Designing a nanobody against a XisI family protein

The target is an element excision factor XisI family protein from Cyanophyceae.

Target sequence: MESRYRYLNILETIIRDYYNWVNDANNDTDEYCLIIDRERGYFLLHSISWEGDRRYDRTMIFVRLKNDKIWIETDETKRGITPDLLQAGIPNTEIVLGFLPPSKRPLSDFALC

Starting nanobody, numbered sequentially rather than by an antibody scheme: EVQLVESGGGLVQPGGSLRLSCAASGRTKRLAAMAWFRQAPGQEREFVAGIESYNDYTLYADSVRGRFTNSRDNSKNTLYLQMNSLRAEDTAVYYCAAERIDGASSGWGPEDFDYWGQGTLVTVSS

None of these binders has been made or assayed, so every structure and binding effect is a prediction.

Should I prioritize p.Trp108Tyr, in CDR3, when choosing which binders to make? No, predicted binding falls sharply. The binder's Trp108 rests against target Lys78, and with tyrosine the nanobody has no reliable modelled position on the target. The smaller ring may cover the lysine less well. The starting design remains the parent sequence.

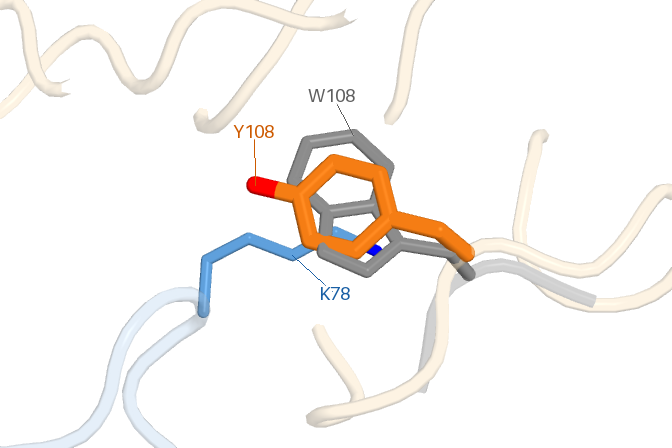
The p.Trp108Tyr substitution beside target Lys78, with the old side chain in gray, the new one in orange and the target in blue. The close-ups each come from a single predicted structure, whose polar contacts are dashed; only those that persist from model to model count as bonds in the text.

Is p.Ala104Val, in CDR3, good or bad for binding? Very bad, by prediction. The backbone of Ala104 hydrogen-bonds to target Arg58, whereas the mutant cannot be placed with confidence. A branched side chain might crowd this part of the loop.

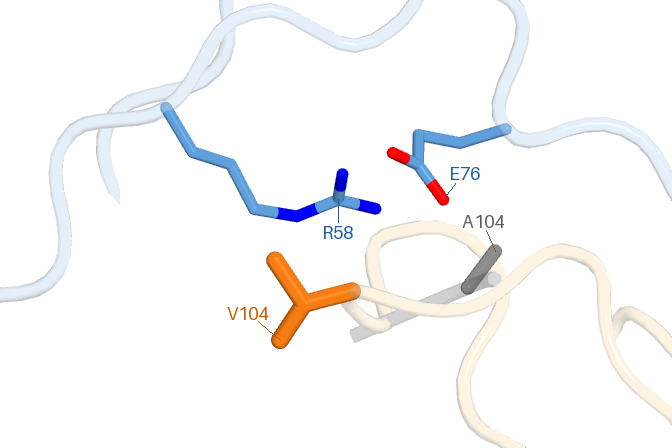
The p.Ala104Val mutant laid onto the parent's pose, with target Arg58 and Glu76.

Could you tell me whether p.Tyr54Phe, in CDR2, loses or gains affinity relative to the parent sequence? Neither, as modelled. Both rings lie against target Asp17, Tyr18 and Trp21, suggesting that the hydroxyl adds little. A salt bridge from binder Arg27 to target Asp28 disappears at no apparent cost. The parent keeps Tyr54.

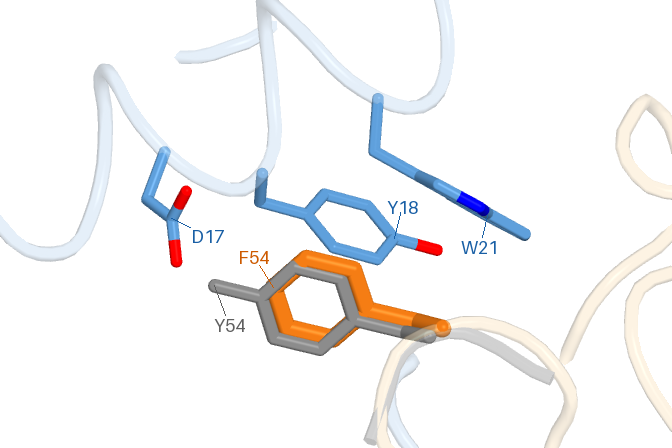
The p.Tyr54Phe substitution with target Asp17, Tyr18 and Trp21.

Can p.Glu52Thr, in CDR2, be regarded as beneficial for engaging the target? No, it is predicted to be detrimental. Glu52 hydrogen-bonds to the backbone of target Lys78 and Arg79. Threonine still touches Lys78 but makes neither bond, perhaps because it is too short. Binder Tyr57 also loses contact with that lysine, and binder Arg27 loses its salt bridge.

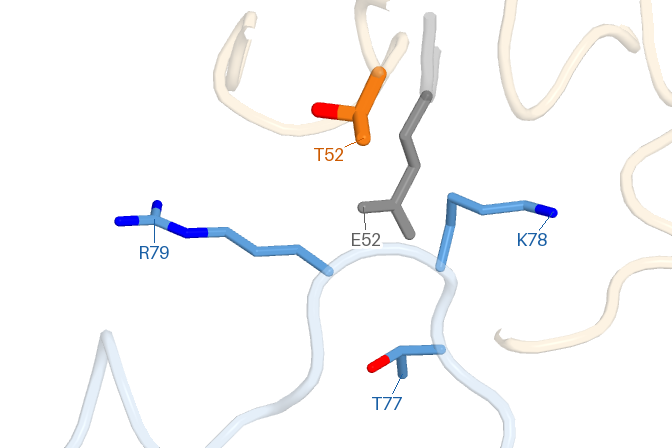
The p.Glu52Thr substitution with target Thr77, Lys78 and Arg79.

Does p.Ser53Leu, in CDR2, deserve priority for synthesis? Yes, predicted binding rises. Serine and leucine both contact Trp21 on a target helix, but leucine probably offers the indole ring a better nonpolar surface. The gain comes despite loss of the salt bridge between binder Arg27 and target Asp28. This mutant becomes the parent sequence.

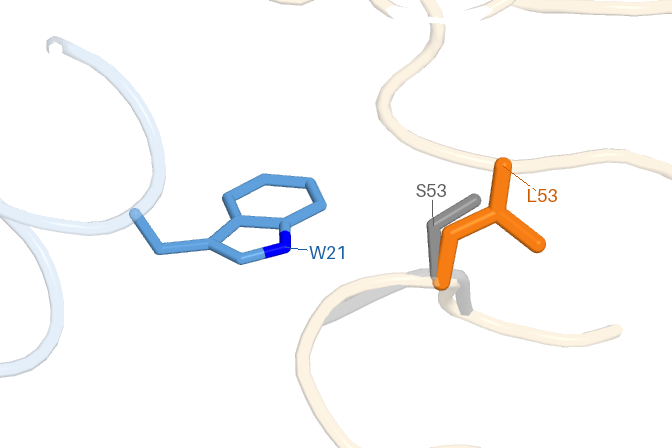
The p.Ser53Leu substitution beside target Trp21.

Good or bad for binding: p.Glu52Leu? Very bad, the prediction says. Leucine's side chain cannot make the hydrogen bonds that glutamate forms with the backbone of target Lys78 and Arg79, which may be why no dependable binding arrangement emerges.

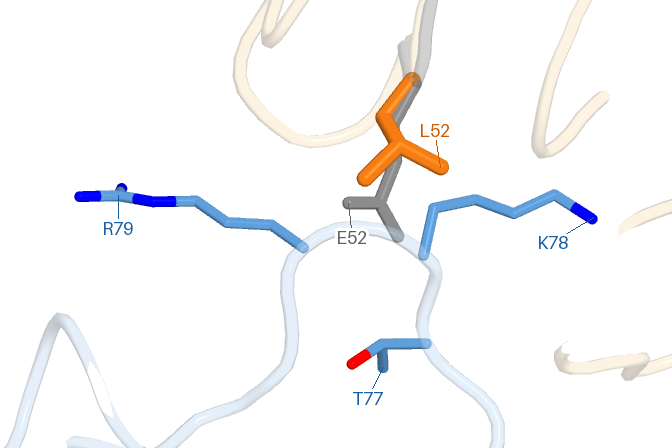
The p.Glu52Leu mutant laid onto the parent's pose, with target Thr77, Lys78 and Arg79.

Does p.Ser105Tyr, in CDR3, lose or gain affinity relative to the parent sequence? It loses a great deal of predicted affinity. Ser105 makes a backbone hydrogen bond to target Lys78, while tyrosine only grazes target Glu76 and Lys78. Binder Tyr57 and Asp102 also come away from target Lys78 and Asp30, respectively. The bulky ring may keep the loop from seating.

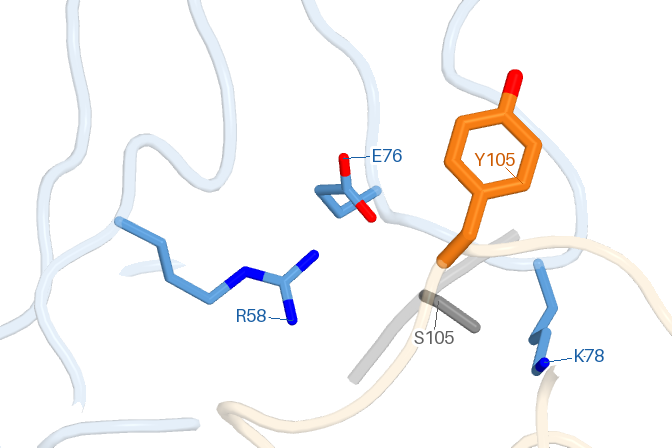
The p.Ser105Tyr substitution with target Arg58, Glu76 and Lys78.

Can p.Lys29Arg, in CDR1, be considered helpful for engaging the target? No, it is computed to be inconsequential. Both side chains are long and positive, and each merely brushes target Ala25. The parent keeps Lys29.

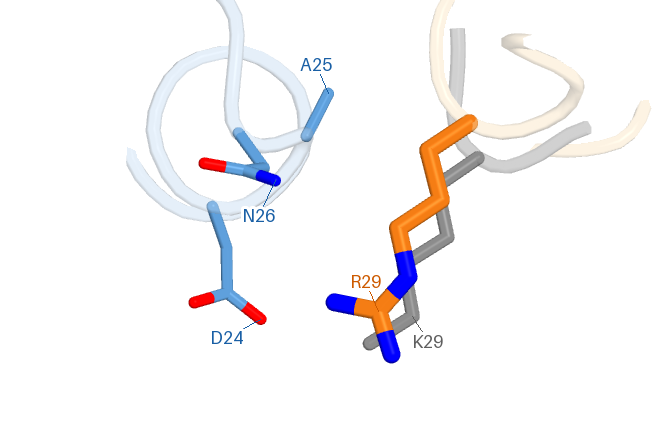
The p.Lys29Arg substitution with target Asp24, Ala25 and Asn26.

Should I prioritize p.Leu53Phe? There is no particular reason to, as predicted binding is about unchanged. Phenylalanine sits against target Trp21 just as leucine does, so either kind of hydrophobic side chain seems to serve. The parent keeps Leu53.

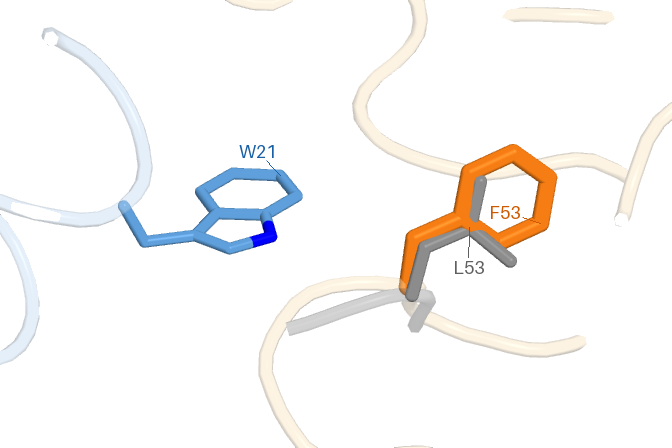
The p.Leu53Phe substitution beside target Trp21.

Is p.Glu52Thr good or bad for binding now that the parent carries Leu53? Very bad, as modelled. The hydrogen bonds to the backbone of target Lys78 and Arg79 give way to faint contact. Binder Tyr57 leaves target Lys78, and binder Ala104 loses its backbone bond to target Arg58. New contacts from binder Lys29 to target Ala25 and from binder Glu99 to target Lys78 do not appear to compensate.

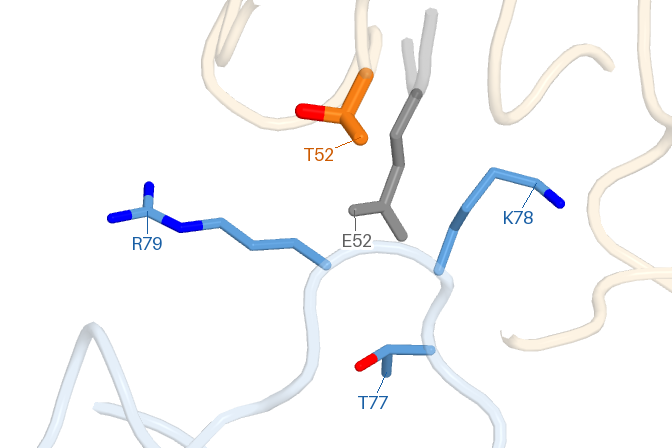
The p.Glu52Thr substitution in the Leu53 parent, with target Thr77, Lys78 and Arg79.

Would you tell me whether p.Asp102Ser, in CDR3, loses or gains affinity? It gains predicted affinity. Asp102 presses against target Asp30, putting two negative charges together. Neutral serine probably relieves that repulsion, and its backbone hydrogen-bonds to target Tyr32 and Arg58. This mutant, carrying Leu53 and Ser102, becomes the parent sequence.

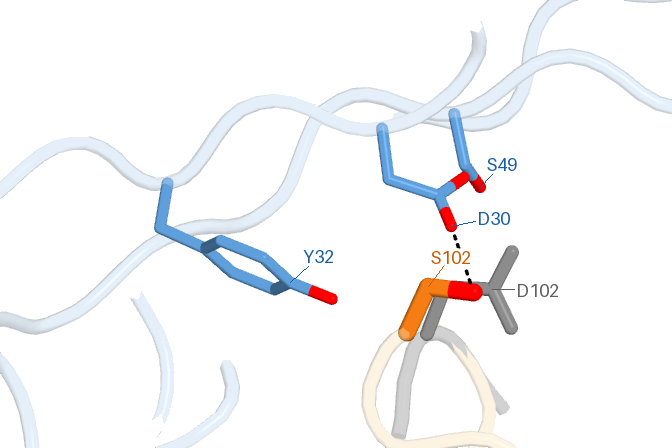
The p.Asp102Ser substitution with target Asp30, Tyr32 and Ser49.

Can p.Tyr57Asp, in CDR2, be regarded as beneficial? No, it is predicted to be highly detrimental. Tyr57 lies against target Lys78 and Arg79, whereas aspartate hardly reaches Arg79. Binder Glu52 also loses its bond to the backbone of target Lys78. Although both target residues are positive, a broad ring seems to suit them better here than a short acid.

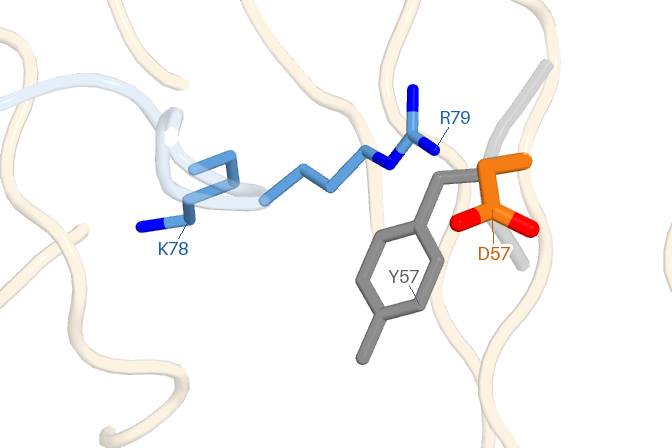
The p.Tyr57Asp substitution with target Lys78 and Arg79.

Should p.Glu99Ser, in CDR3, be high on my list of binders to make? No, move it down, because expected binding falls. Glu99 forms a salt bridge with target Lys78, which the short, neutral serine scarcely touches. Other contacts shift in both directions: binder Arg27 gains a hydrogen bond to target Thr29, for example, while binder Arg30 leaves target Asn27. The missing charge pair is the likeliest cause of the decline.

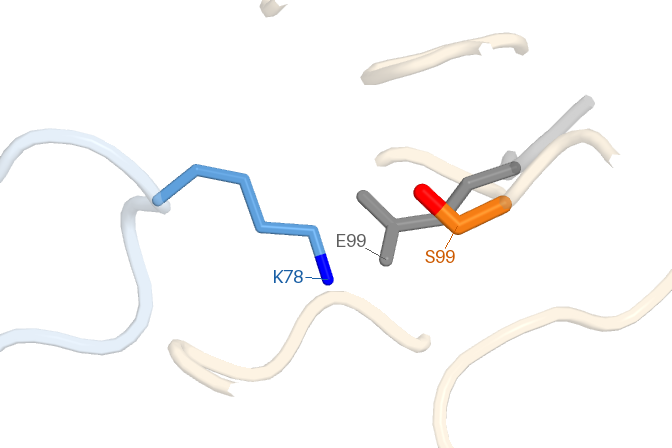
The p.Glu99Ser substitution beside target Lys78.

Good or bad for binding: p.Asn55Glu, in CDR2? It is predicted to be very bad. Asn55 only skims target Arg79. Glutamate forms a salt bridge with it, but also approaches the negative target Asp84. Despite some added contacts, binder Glu52 loses both bonds to the target backbone and binder Leu53 leaves target Trp21. The new salt bridge seems to cost more than it supplies.

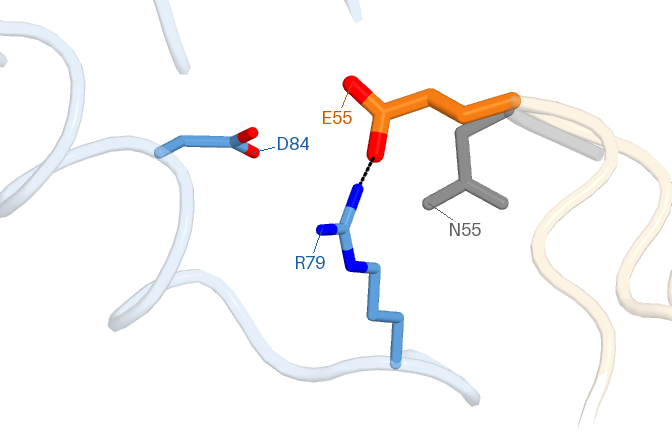
The p.Asn55Glu substitution with target Arg79 and Asp84.

Does p.Ala33Leu, in CDR1, lose or gain affinity against the parent sequence? It loses modelled affinity. Leucine makes fuller contact with target Lys78 than alanine does, but the salt bridge from binder Glu99 to that lysine disappears. So do the backbone bonds from binder Ala104 and Ser106 to target Arg58 and Glu76, respectively. The added bulk may displace CDR3, outweighing gains such as a salt bridge from binder Lys29 to target Asp24.

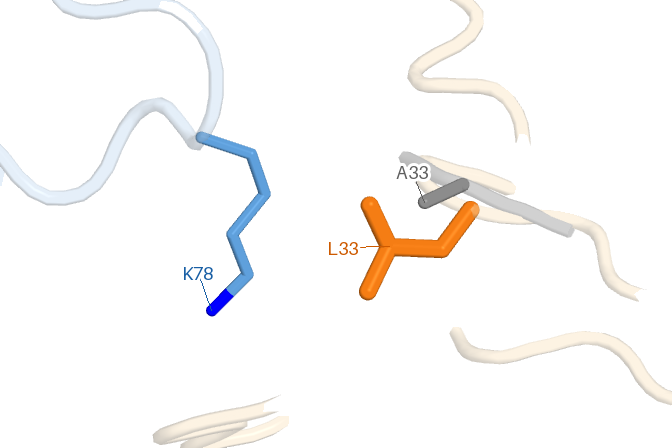
The p.Ala33Leu substitution beside target Lys78.

Can p.Glu52Gln be counted as beneficial for engaging the target? No, its computed effect is strongly detrimental. Glutamine still touches target Lys78 and bonds to the backbone of target Arg79, but the bond to the Lys78 backbone is gone, as is binder Tyr57's contact with that lysine. Since glutamine matches glutamate in length, the carboxylate itself probably matters, with its charge and two hydrogen-bond acceptors. That also fits the threonine and leucine results.

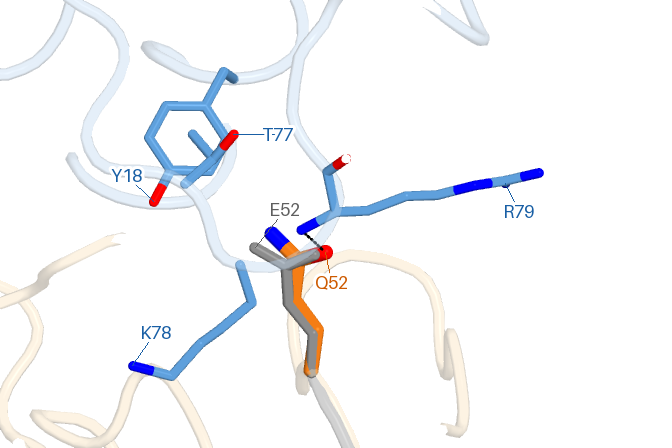
The p.Glu52Gln substitution with target Tyr18, Thr77, Lys78 and Arg79.

Should I prioritize p.Arg100Met, in CDR3? There is no special reason to, since predicted binding stays about level. Neither side chain keeps a lasting contact with the target, which likely explains why removing the charge matters so little. The parent keeps Arg100.

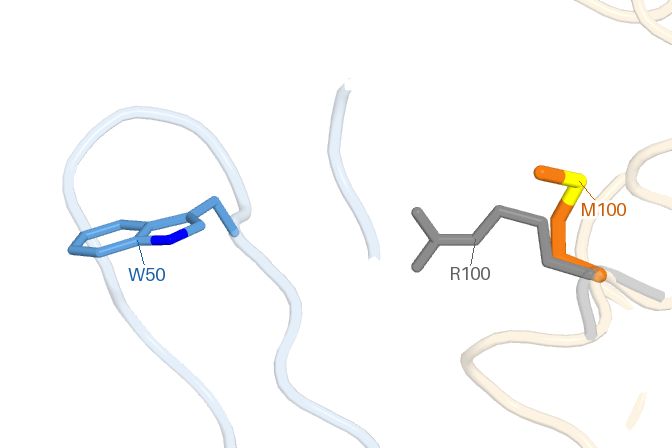
The p.Arg100Met substitution with target Trp50.

Is p.Trp108Tyr good or bad for binding in the parent carrying Leu53 and Ser102? Bad, by prediction. This time tyrosine rests against target Lys78 as tryptophan does, and binder Glu52 adds a contact with target Thr77. The contacts do not explain the decline, though both mutants at this position suggest a preference for the larger ring.

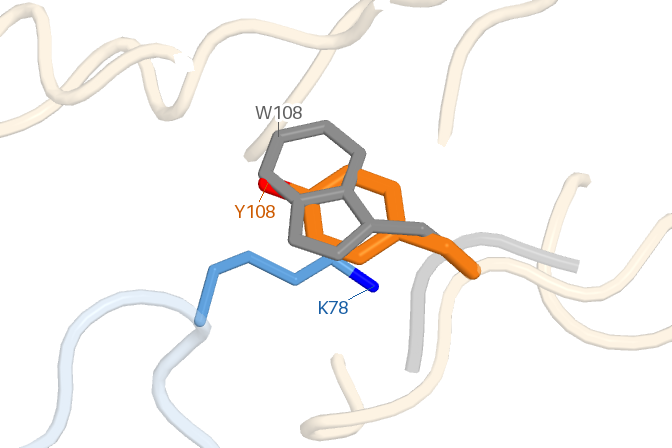
The p.Trp108Tyr substitution in the Leu53 and Ser102 parent, beside target Lys78.

The best design overall carries p.Ser53Leu and p.Asp102Ser. Its interface is modelled with confidence, and its predicted binding is far better than that of the starting nanobody.

Final sequence: EVQLVESGGGLVQPGGSLRLSCAASGRTKRLAAMAWFRQAPGQEREFVAGIELYNDYTLYADSVRGRFTNSRDNSKNTLYLQMNSLRAEDTAVYYCAAERISGASSGWGPEDFDYWGQGTLVTVSS

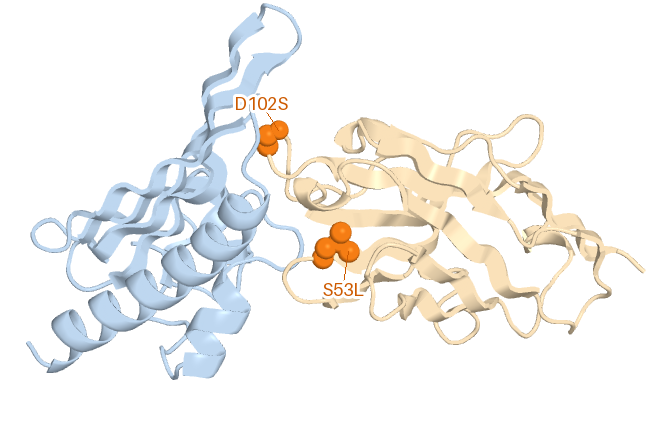
The whole final complex, with the target in pale blue, the binder in pale orange and the side chains from p.Ser53Leu and p.Asp102Ser as orange spheres.

The predictions favor a binder that surrounds target Lys78 and holds its loop. On the binder, that means glutamate at 52 for hydrogen bonds to the target backbone, glutamate at 99 for the salt bridge, and the broad rings of Tyr57 and Trp108. Against the target helix bearing Trp21, they favor leucine or phenylalanine at binder position 53 and tyrosine or phenylalanine at 54. Binder Ile101 also contacts this helix, though no mutant tests it.

In CDR3, the predictions favor small residues at 102, 104 and 105, in a stretch whose backbone bonds to target Tyr32, Arg58, Glu76 and Lys78. They disfavor added bulk at binder positions 33, 104 and 105, and acids at 102 or 55, near target Asp30 and Asp84. A new contact is not expected to help when it disturbs the existing bonds to target Lys78.